A helical minibinder against an AhpD family alkylhydroperoxidase

The target, an AhpD family alkylhydroperoxidase from Actinomycetes, is shown in whole or in part by this sequence: MARIPLDSPRGPLARTIEWAVRRRFGGHLDPVRAAGHHRGVLITGSFFELGVGRWRRLTPSIQLLAVMATAVRLGCDWCVDFGSWSARGKGVPPEKIAAVPRWRDSDHFDDTERLVLAYAEAMTDTPVTVTDEMVAGLRRVFTDAQLVELTTLIAVENMRARTNHALGITSQGFDAACALPASPPSER

The starting design is a minibinder of 63 residues: SRMKRILKRILEELLRIVQNAPDPDEEPIEILRELIRLSDDPDSDADELAAMTIIIIEFYIFG

Folding the sequences together gives this model.
């Protein structure tokens, strides 16, 4: 159960943002409703997420794996639900997403994907366990721009997942709903 | 303010576009009417009004 109210938004700012969210994703997002209690978080968070949605140096599959590994490690059920729904819109096989929690024991991931999954976990560890060797490995596969995007996206998911978990935001059933949009959640 | 006058003109043109679409969507029409009303309200926040205008442009025009 959420630790703050998640009622329908009041006021024109929150209503406008929820309209945009419903147009994009087919329904409201509880994290956006939570942010709606704070004007600054709602405004700056909305524009930041629009920017994140336009990042395209990495493939959607790599982006999703980075996000999902982070979400699983932090126990953000909302993030896992939304991410699984997003995977279908991006053409990522469901069995690949289902393998993320035990990716070390799975044969669904190539060497590059394994580097991404390990990196997401290392960045999420407390204290952080990222090493020079790990980053050197990533730099053999990714350009500097790609590495910046990867690193920043994992940090963004840390922020999302920790906020959602702390506020008691849980699954909304995006992955189960028939009415979800087919389009990827990126802000094209 | 000067900002609100500029935004009002943009919002009025957006409303015309949305209303004249082949299958007009009532929800953005309602939002745009409220934003136009707020553009005339001296107590409204011009930065919020600008943010809402940009969001509508992004999602309606370019989405």
């Amino acid at each position: 159960m959420a630790r703050i109210p998640l009622d329908s938004p009041r006021g024109p700012l929150a209503r406008t943002i929820e309209w945009a969210v419903r147009r994009r994703f087919g329904g409201h997002l509880d994290p956006v409703r939570a942010a709606g209690h704070h004007r600054g978080v709602l405004i700056t968070g909305s524009f930041f997420e629009l920017g994140v949605g336009r990042w395209r140096r990495l493939t959607p599959s790599i982006q999703l794996l980075a996000v999902m590994a982070t979400a699983v490690r932090l126990g953000c059920d909302w993030c896992v639900d939304f991410g699984s729904w997003s995977a279908r819109g991006k053409g990522v096989p469901p069995e690949k997403i289902a393998a993320v929690p035990r990716w070390r024991d799975s044969d669904h991931f190539d060497d590059t994907e394994r580097l991404v999954l390990a990196y997401a976990e290392a960045m999420t560890d407390t204290p952080v366990t990222v090493t020079d060797e790990m980053v050197a490995g990533l730099r053999r596969v990714f350009t500097d721009a790609q590495l910046v995007e990867l690193t920043t996206l994992i940090a963004v998911e840390n922020m999302r997942a920790r906020t959602n978990h702390a506020l008691g935001i849980t699954s909304q059933g995006f992955d189960a709903a028939c009415a979800l949009p087919a389009s990827p959640p990126s802000e094209r | 303010s000067r900002m609100k006058r500029i935004l009002k003109r943009i919002l009025e043109e957006l409303l015309r576009i949305v209303q004249n679409a082949p299958d007009p969507d009532e929800e953005p029409i309602e939002i745009l009417r409220e934003l136009i009303r707020l553009s005339d309200d001296p107590d409204s926040d011009a930065d919020e009004l600008a943010a809402m205008t940009i969001i509508i442009i992004e999602f309606y025009i370019f989405g």

The site lies on target helices. One stretch supplies Pro12, Leu13, Thr16, Ile17, Trp19 and Ala20, and another Ile43, Ser46, Phe47 and Leu50. Arginines at positions 15, 22, 23, 24, 39 and 54 add positive charge to this otherwise largely nonpolar surface. All structures and binding outcomes described here come from computation, and none has been measured. Every mutation is made in the binder and judged against the current lead, initially the starting design, which has no reliably modelled position on the target.

1. Glu27Gln, in the second helix, weakens predicted binding. The mutation removes a negative charge while keeping the side chain's size, a plausible handicap against an arginine-rich site. Neither version docks convincingly, however, so no particular contact can be blamed.

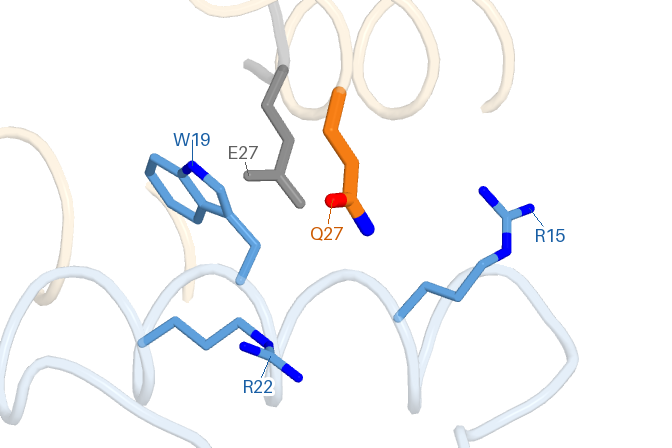
Glu27Gln with target Arg15, Trp19 and Arg22, showing the old side chain in gray, the new one in orange and the target's residues in blue. In every panel, a dashed line is a polar contact in that particular model; the discussion ignores those that don't recur across predictions.

2. Glu48Gln, in the third helix, is expected to hurt. Again an acid becomes a neutral amide, which can hydrogen-bond but cannot form a salt bridge. The lost charge may matter, although the binder's placement is uncertain both before and after.

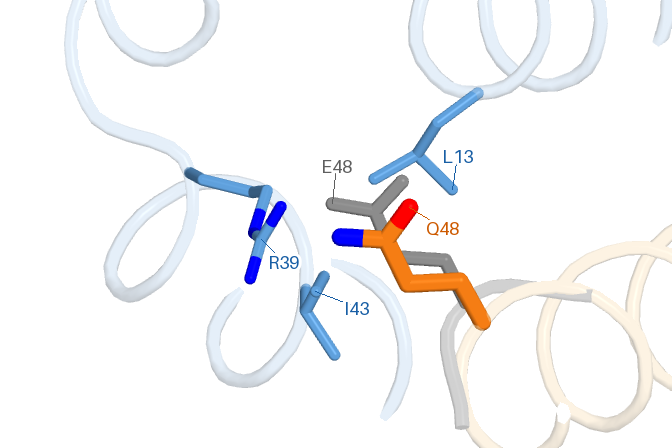
Glu48Gln with target Leu13, Arg39 and Ile43.

3. With Leu35Ile, in the second helix, the modelled interface improves. The binder now settles into a definite position, with Ile35 just grazing target Pro12 and Thr16. Such light contact hardly explains the gain; isoleucine, which branches closer to the backbone, may instead adjust how the binder's helices fit together. This candidate becomes the current lead.

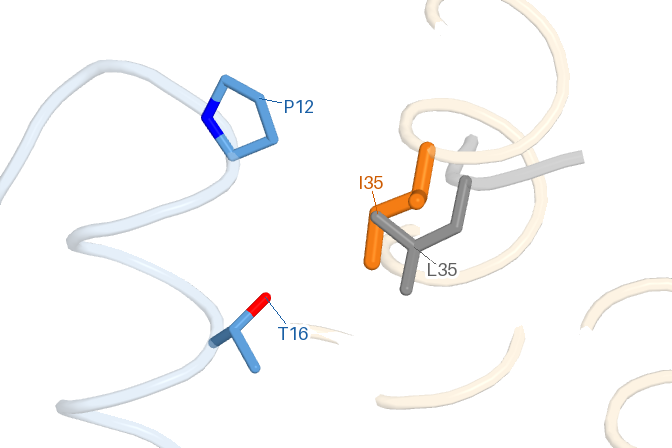
Leu35Ile with target Pro12 and Thr16.

4. Leu38Met, also in the second helix, leaves predicted binding essentially unchanged. Both side chains rest against target Pro12, suggesting that either a branched or a flexible nonpolar group can cover its ring. The current lead keeps Leu38.

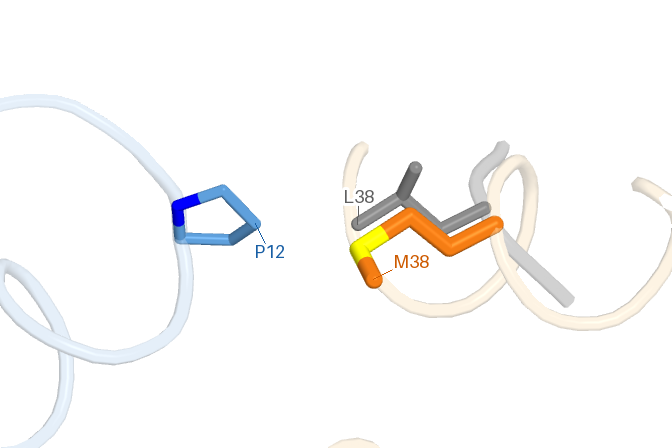
Leu38Met with target Pro12.

5. The candidate carrying Tyr60Trp, near the end of the third helix, is predicted to bind far worse. Tyr60 lies against target Trp19 and Arg23, both good partners for an aromatic ring, yet with tryptophan the binder has no dependable placement. The larger double ring may not fit the space available.

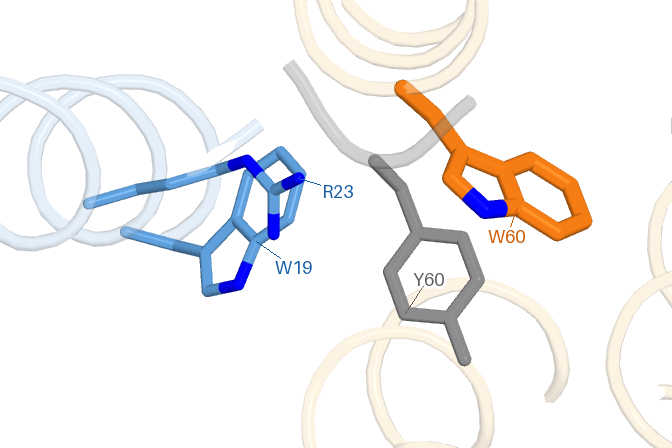
Tyr60Trp with target Trp19 and Arg23.

6. Met52Trp, in the middle of the third helix, makes predicted binding much weaker. Methionine nestles against target Pro12, Leu13 and Thr16, whereas the mutant fails to dock clearly. A flexible chain can presumably follow this surface in a way that a broad, rigid ring cannot.

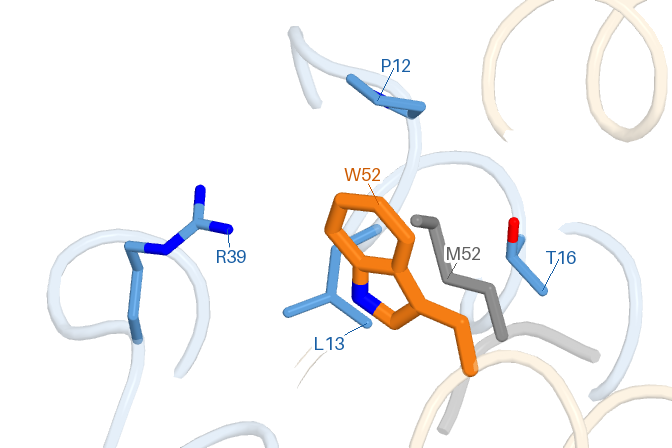
Met52Trp with target Pro12, Leu13, Thr16 and Arg39.

7. The modelled interface deteriorates with Ile56Gln, one turn further along. Ile56 contacts target Thr16, whose methyl group offers a small nonpolar surface, and glutamine leaves the binding arrangement unresolved. Burying a polar amide here probably costs favorable contacts with water without supplying a replacement.

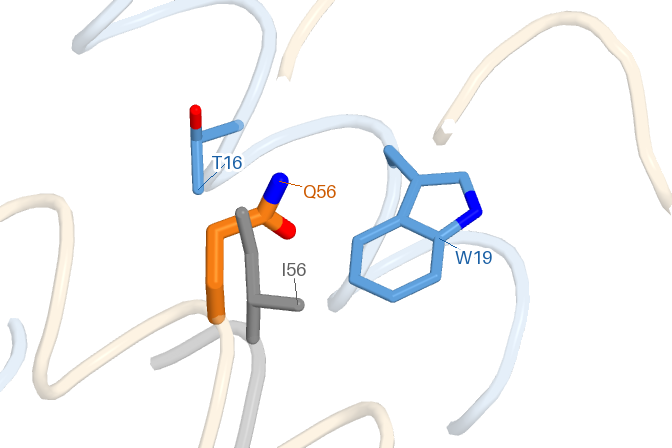
Ile56Gln with target Thr16 and Trp19.

8. Phe59His, in the third helix, is expected to hurt. Phe59 sits among target Trp19, Ala20, Arg24 and Leu50, and its backbone hydrogen-bonds to Arg23. With histidine, no trustworthy placement remains. Since histidine could make the same backbone bond, its smaller, more polar ring is the likelier problem.

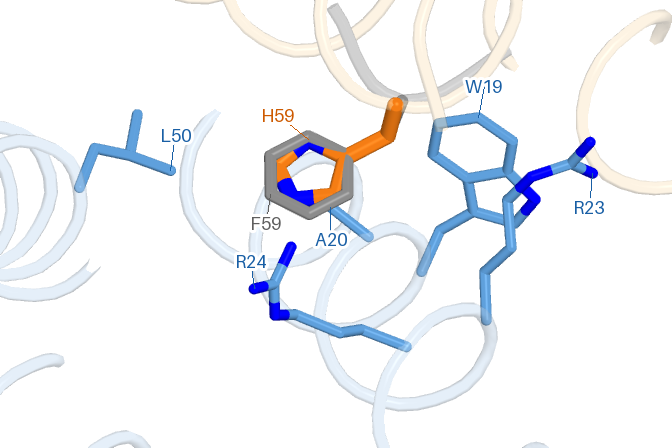
Phe59His with target Trp19, Ala20, Arg23, Arg24 and Leu50.

9. Glu48Met yields far weaker predicted binding. In the current lead, Glu48 leans on target Leu13 and forms a salt bridge with Arg39; the mutant has no settled position. Methionine could offer nonpolar contact to Leu13 but no charge to Arg39. Taken with the earlier glutamine, this suggests that the negative charge is what the position needs.

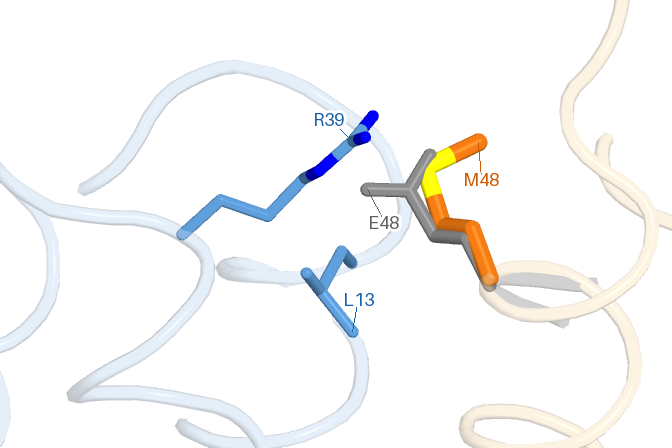
Glu48Met with target Leu13 and Arg39.

10. With Ile55Thr, in the third helix, the binder is predicted to bind worse. Isoleucine reaches target Thr16, Ile17 and Phe47, while threonine retains only Thr16. The branched shape survives, but the shorter, more polar side chain apparently cannot cover the hydrophobic residues beyond.

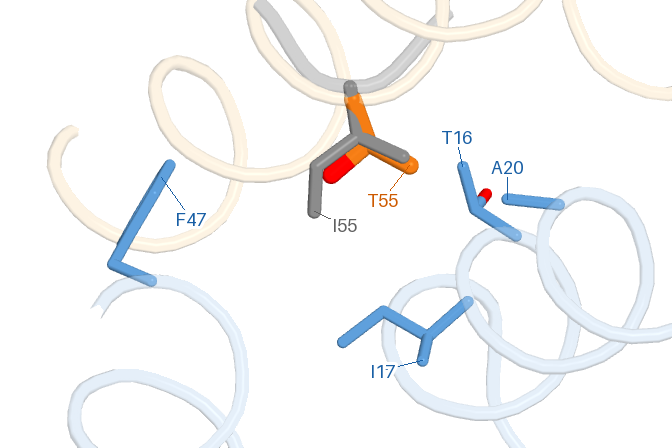
Ile55Thr with target Thr16, Ile17, Ala20 and Phe47.

11. Glu26Pro, at the start of the second helix, strengthens predicted binding. Neither residue makes lasting contact with the target, so the contacts offer no explanation. Proline restricts the backbone and often suits a helix's first turn, and it may help hold the binder in shape. The current lead now carries Pro26 and Ile35.

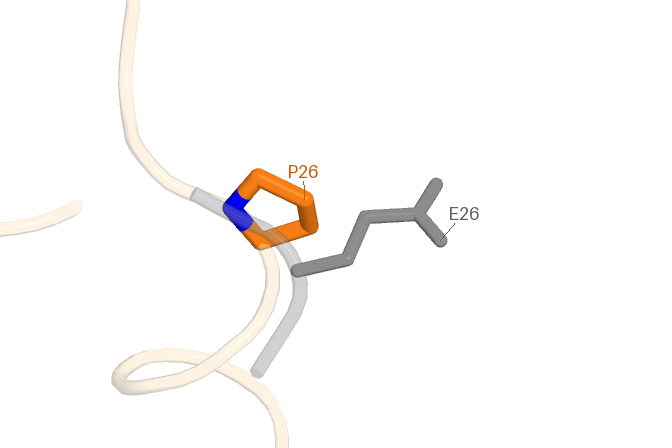
Glu26Pro, with no target residue near enough to be drawn.

12. Glu58Val, in the third helix, causes the modelled interface to deteriorate sharply. Glutamate lies along target Leu50 and forms a salt bridge with Arg54, whereas valine maintains no contact with the target. It seems to lack both the reach and the charge for this spot, and it is also a poorer helix former.

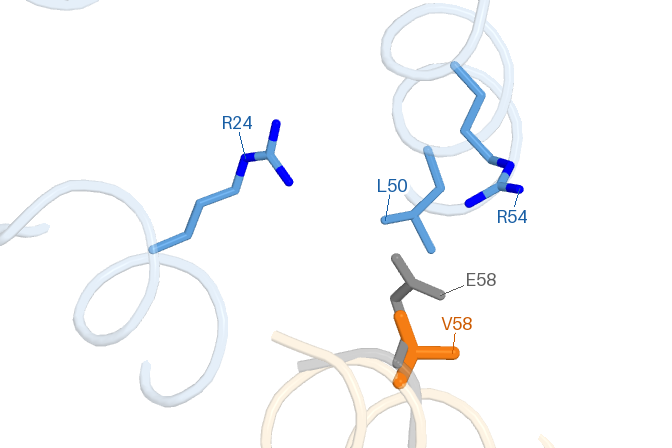
Glu58Val with target Arg24, Leu50 and Arg54.

13. Ile35Tyr is expected to hurt greatly. Ile35 only brushes target Thr16, yet replacing it leaves the binder's position in doubt. So little direct contact is at stake that an indirect cause seems likely, perhaps a bulky ring disturbing the packing between the binder's helices.

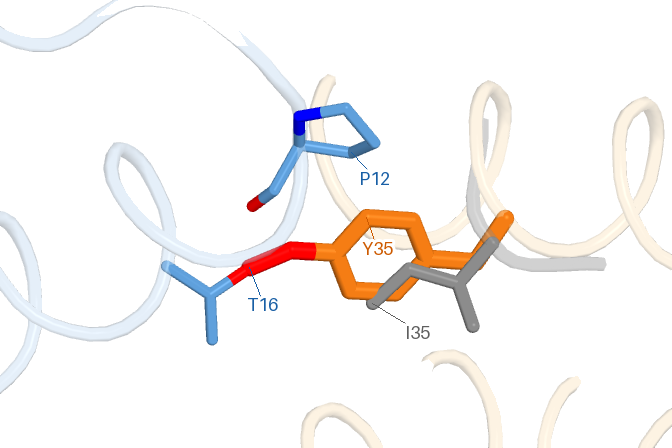
Ile35Tyr with target Pro12 and Thr16.

14. Predicted binding is much weaker with Met52Ala. Methionine's contacts with target Pro12, Leu13 and Thr16 give way to an undefined binding arrangement. Alanine probably leaves a gap where tryptophan was too bulky, so the position appears to need an intermediate size.

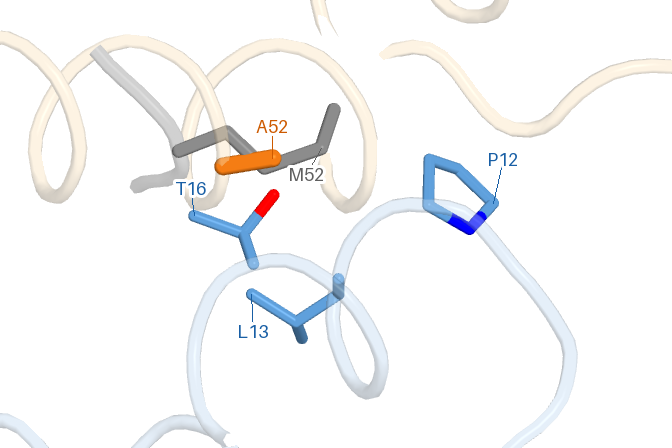
Met52Ala with target Pro12, Leu13 and Thr16.

15. The candidate carrying Ala51Leu, in the third helix, is predicted to bind far better. Alanine touches only target Phe47, while leucine also reaches Leu13, Ile43 and Ser46, apparently filling a mostly hydrophobic hollow. Elsewhere, binder Glu58 gains a salt bridge with target Arg24, and binder Ile55 loses contact with Phe47. The benefit may therefore combine fuller packing with a small shift of the helix. Leu51 joins Pro26 and Ile35 in the current lead.

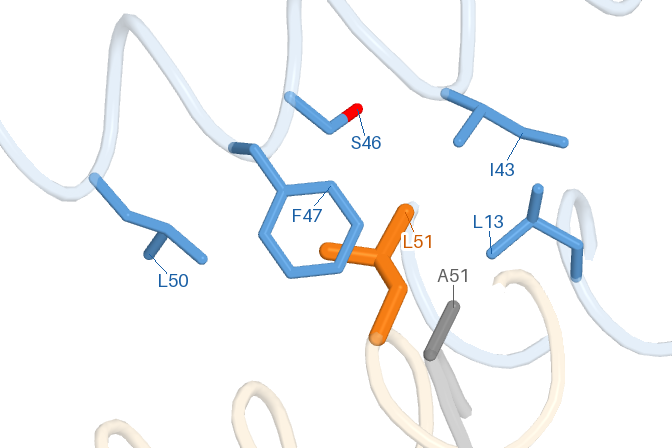
Ala51Leu with target Leu13, Ile43, Ser46, Phe47 and Leu50.

16. Ile35Gln makes predicted binding far weaker. The faint contact between Ile35 and target Thr16 is again too little to explain why the mutant cannot be placed reliably. Leucine, tyrosine and glutamine all fare worse than isoleucine in the models, which suggests that shape matters here as well as nonpolar character.

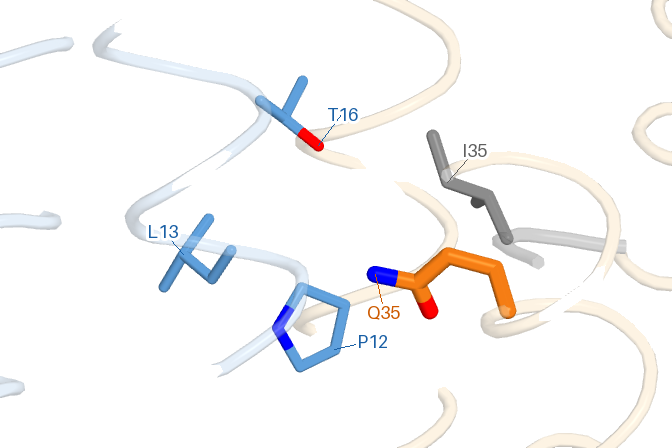
Ile35Gln with target Pro12, Leu13 and Thr16.

The best design overall is candidate 15, which combines Glu26Pro, Leu35Ile and Ala51Leu: SRMKRILKRILEELLRIVQNAPDPDPEPIEILREIIRLSDDPDSDADELALMTIIIIEFYIFG

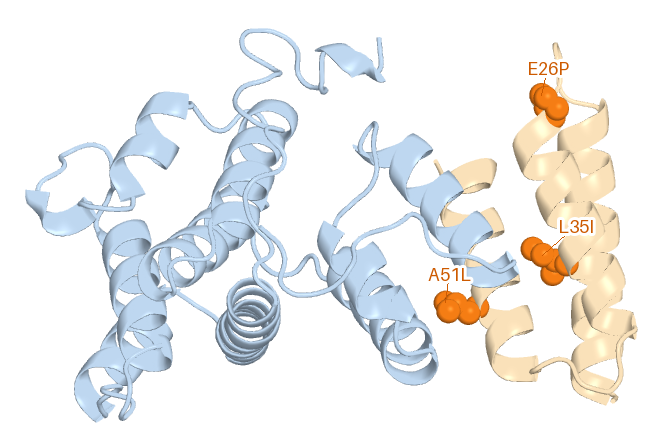
The whole final complex, with the target in pale blue, the binder in pale orange and the side chains that differ from the start as orange spheres.

This design is predicted to bind far better than the starting one, and its interface is modelled with confidence. The predictions favor a third helix that presents closely fitted hydrophobic side chains to the target. Leu51 fills the space among target Leu13, Ile43, Ser46 and Phe47, and a medium-sized, flexible Met52 covers Pro12, Leu13 and Thr16. Binder Ile55 and Ile56 meet target Thr16, with Ile55 also reaching Ile17. At the end of the helix, the rings of Phe59 and Tyr60 engage the region around target Trp19 and Arg23.

Around this core, the predictions favor acids facing arginines: binder Glu48 with target Arg39, and binder Glu58 with target Arg24 and Arg54. Binder Glu27 pairs with target Arg22 and rests on Trp19. Binder Asp45 also pairs with Arg39, while Pro28 and Ile31 add packing on target Trp19, though these three positions are untested. Binder position 38 accepts leucine or methionine against target Pro12, and Pro26 and Ile35 are preferred despite little or no contact.

The changes predicted to hurt are neutralizing the glutamates at binder positions 27, 48 and 58, placing more polar residues at 55, 56 or 59, introducing tryptophan at 52 or 60, shrinking 51 or 52 to alanine, and replacing Ile35 with leucine, tyrosine or glutamine.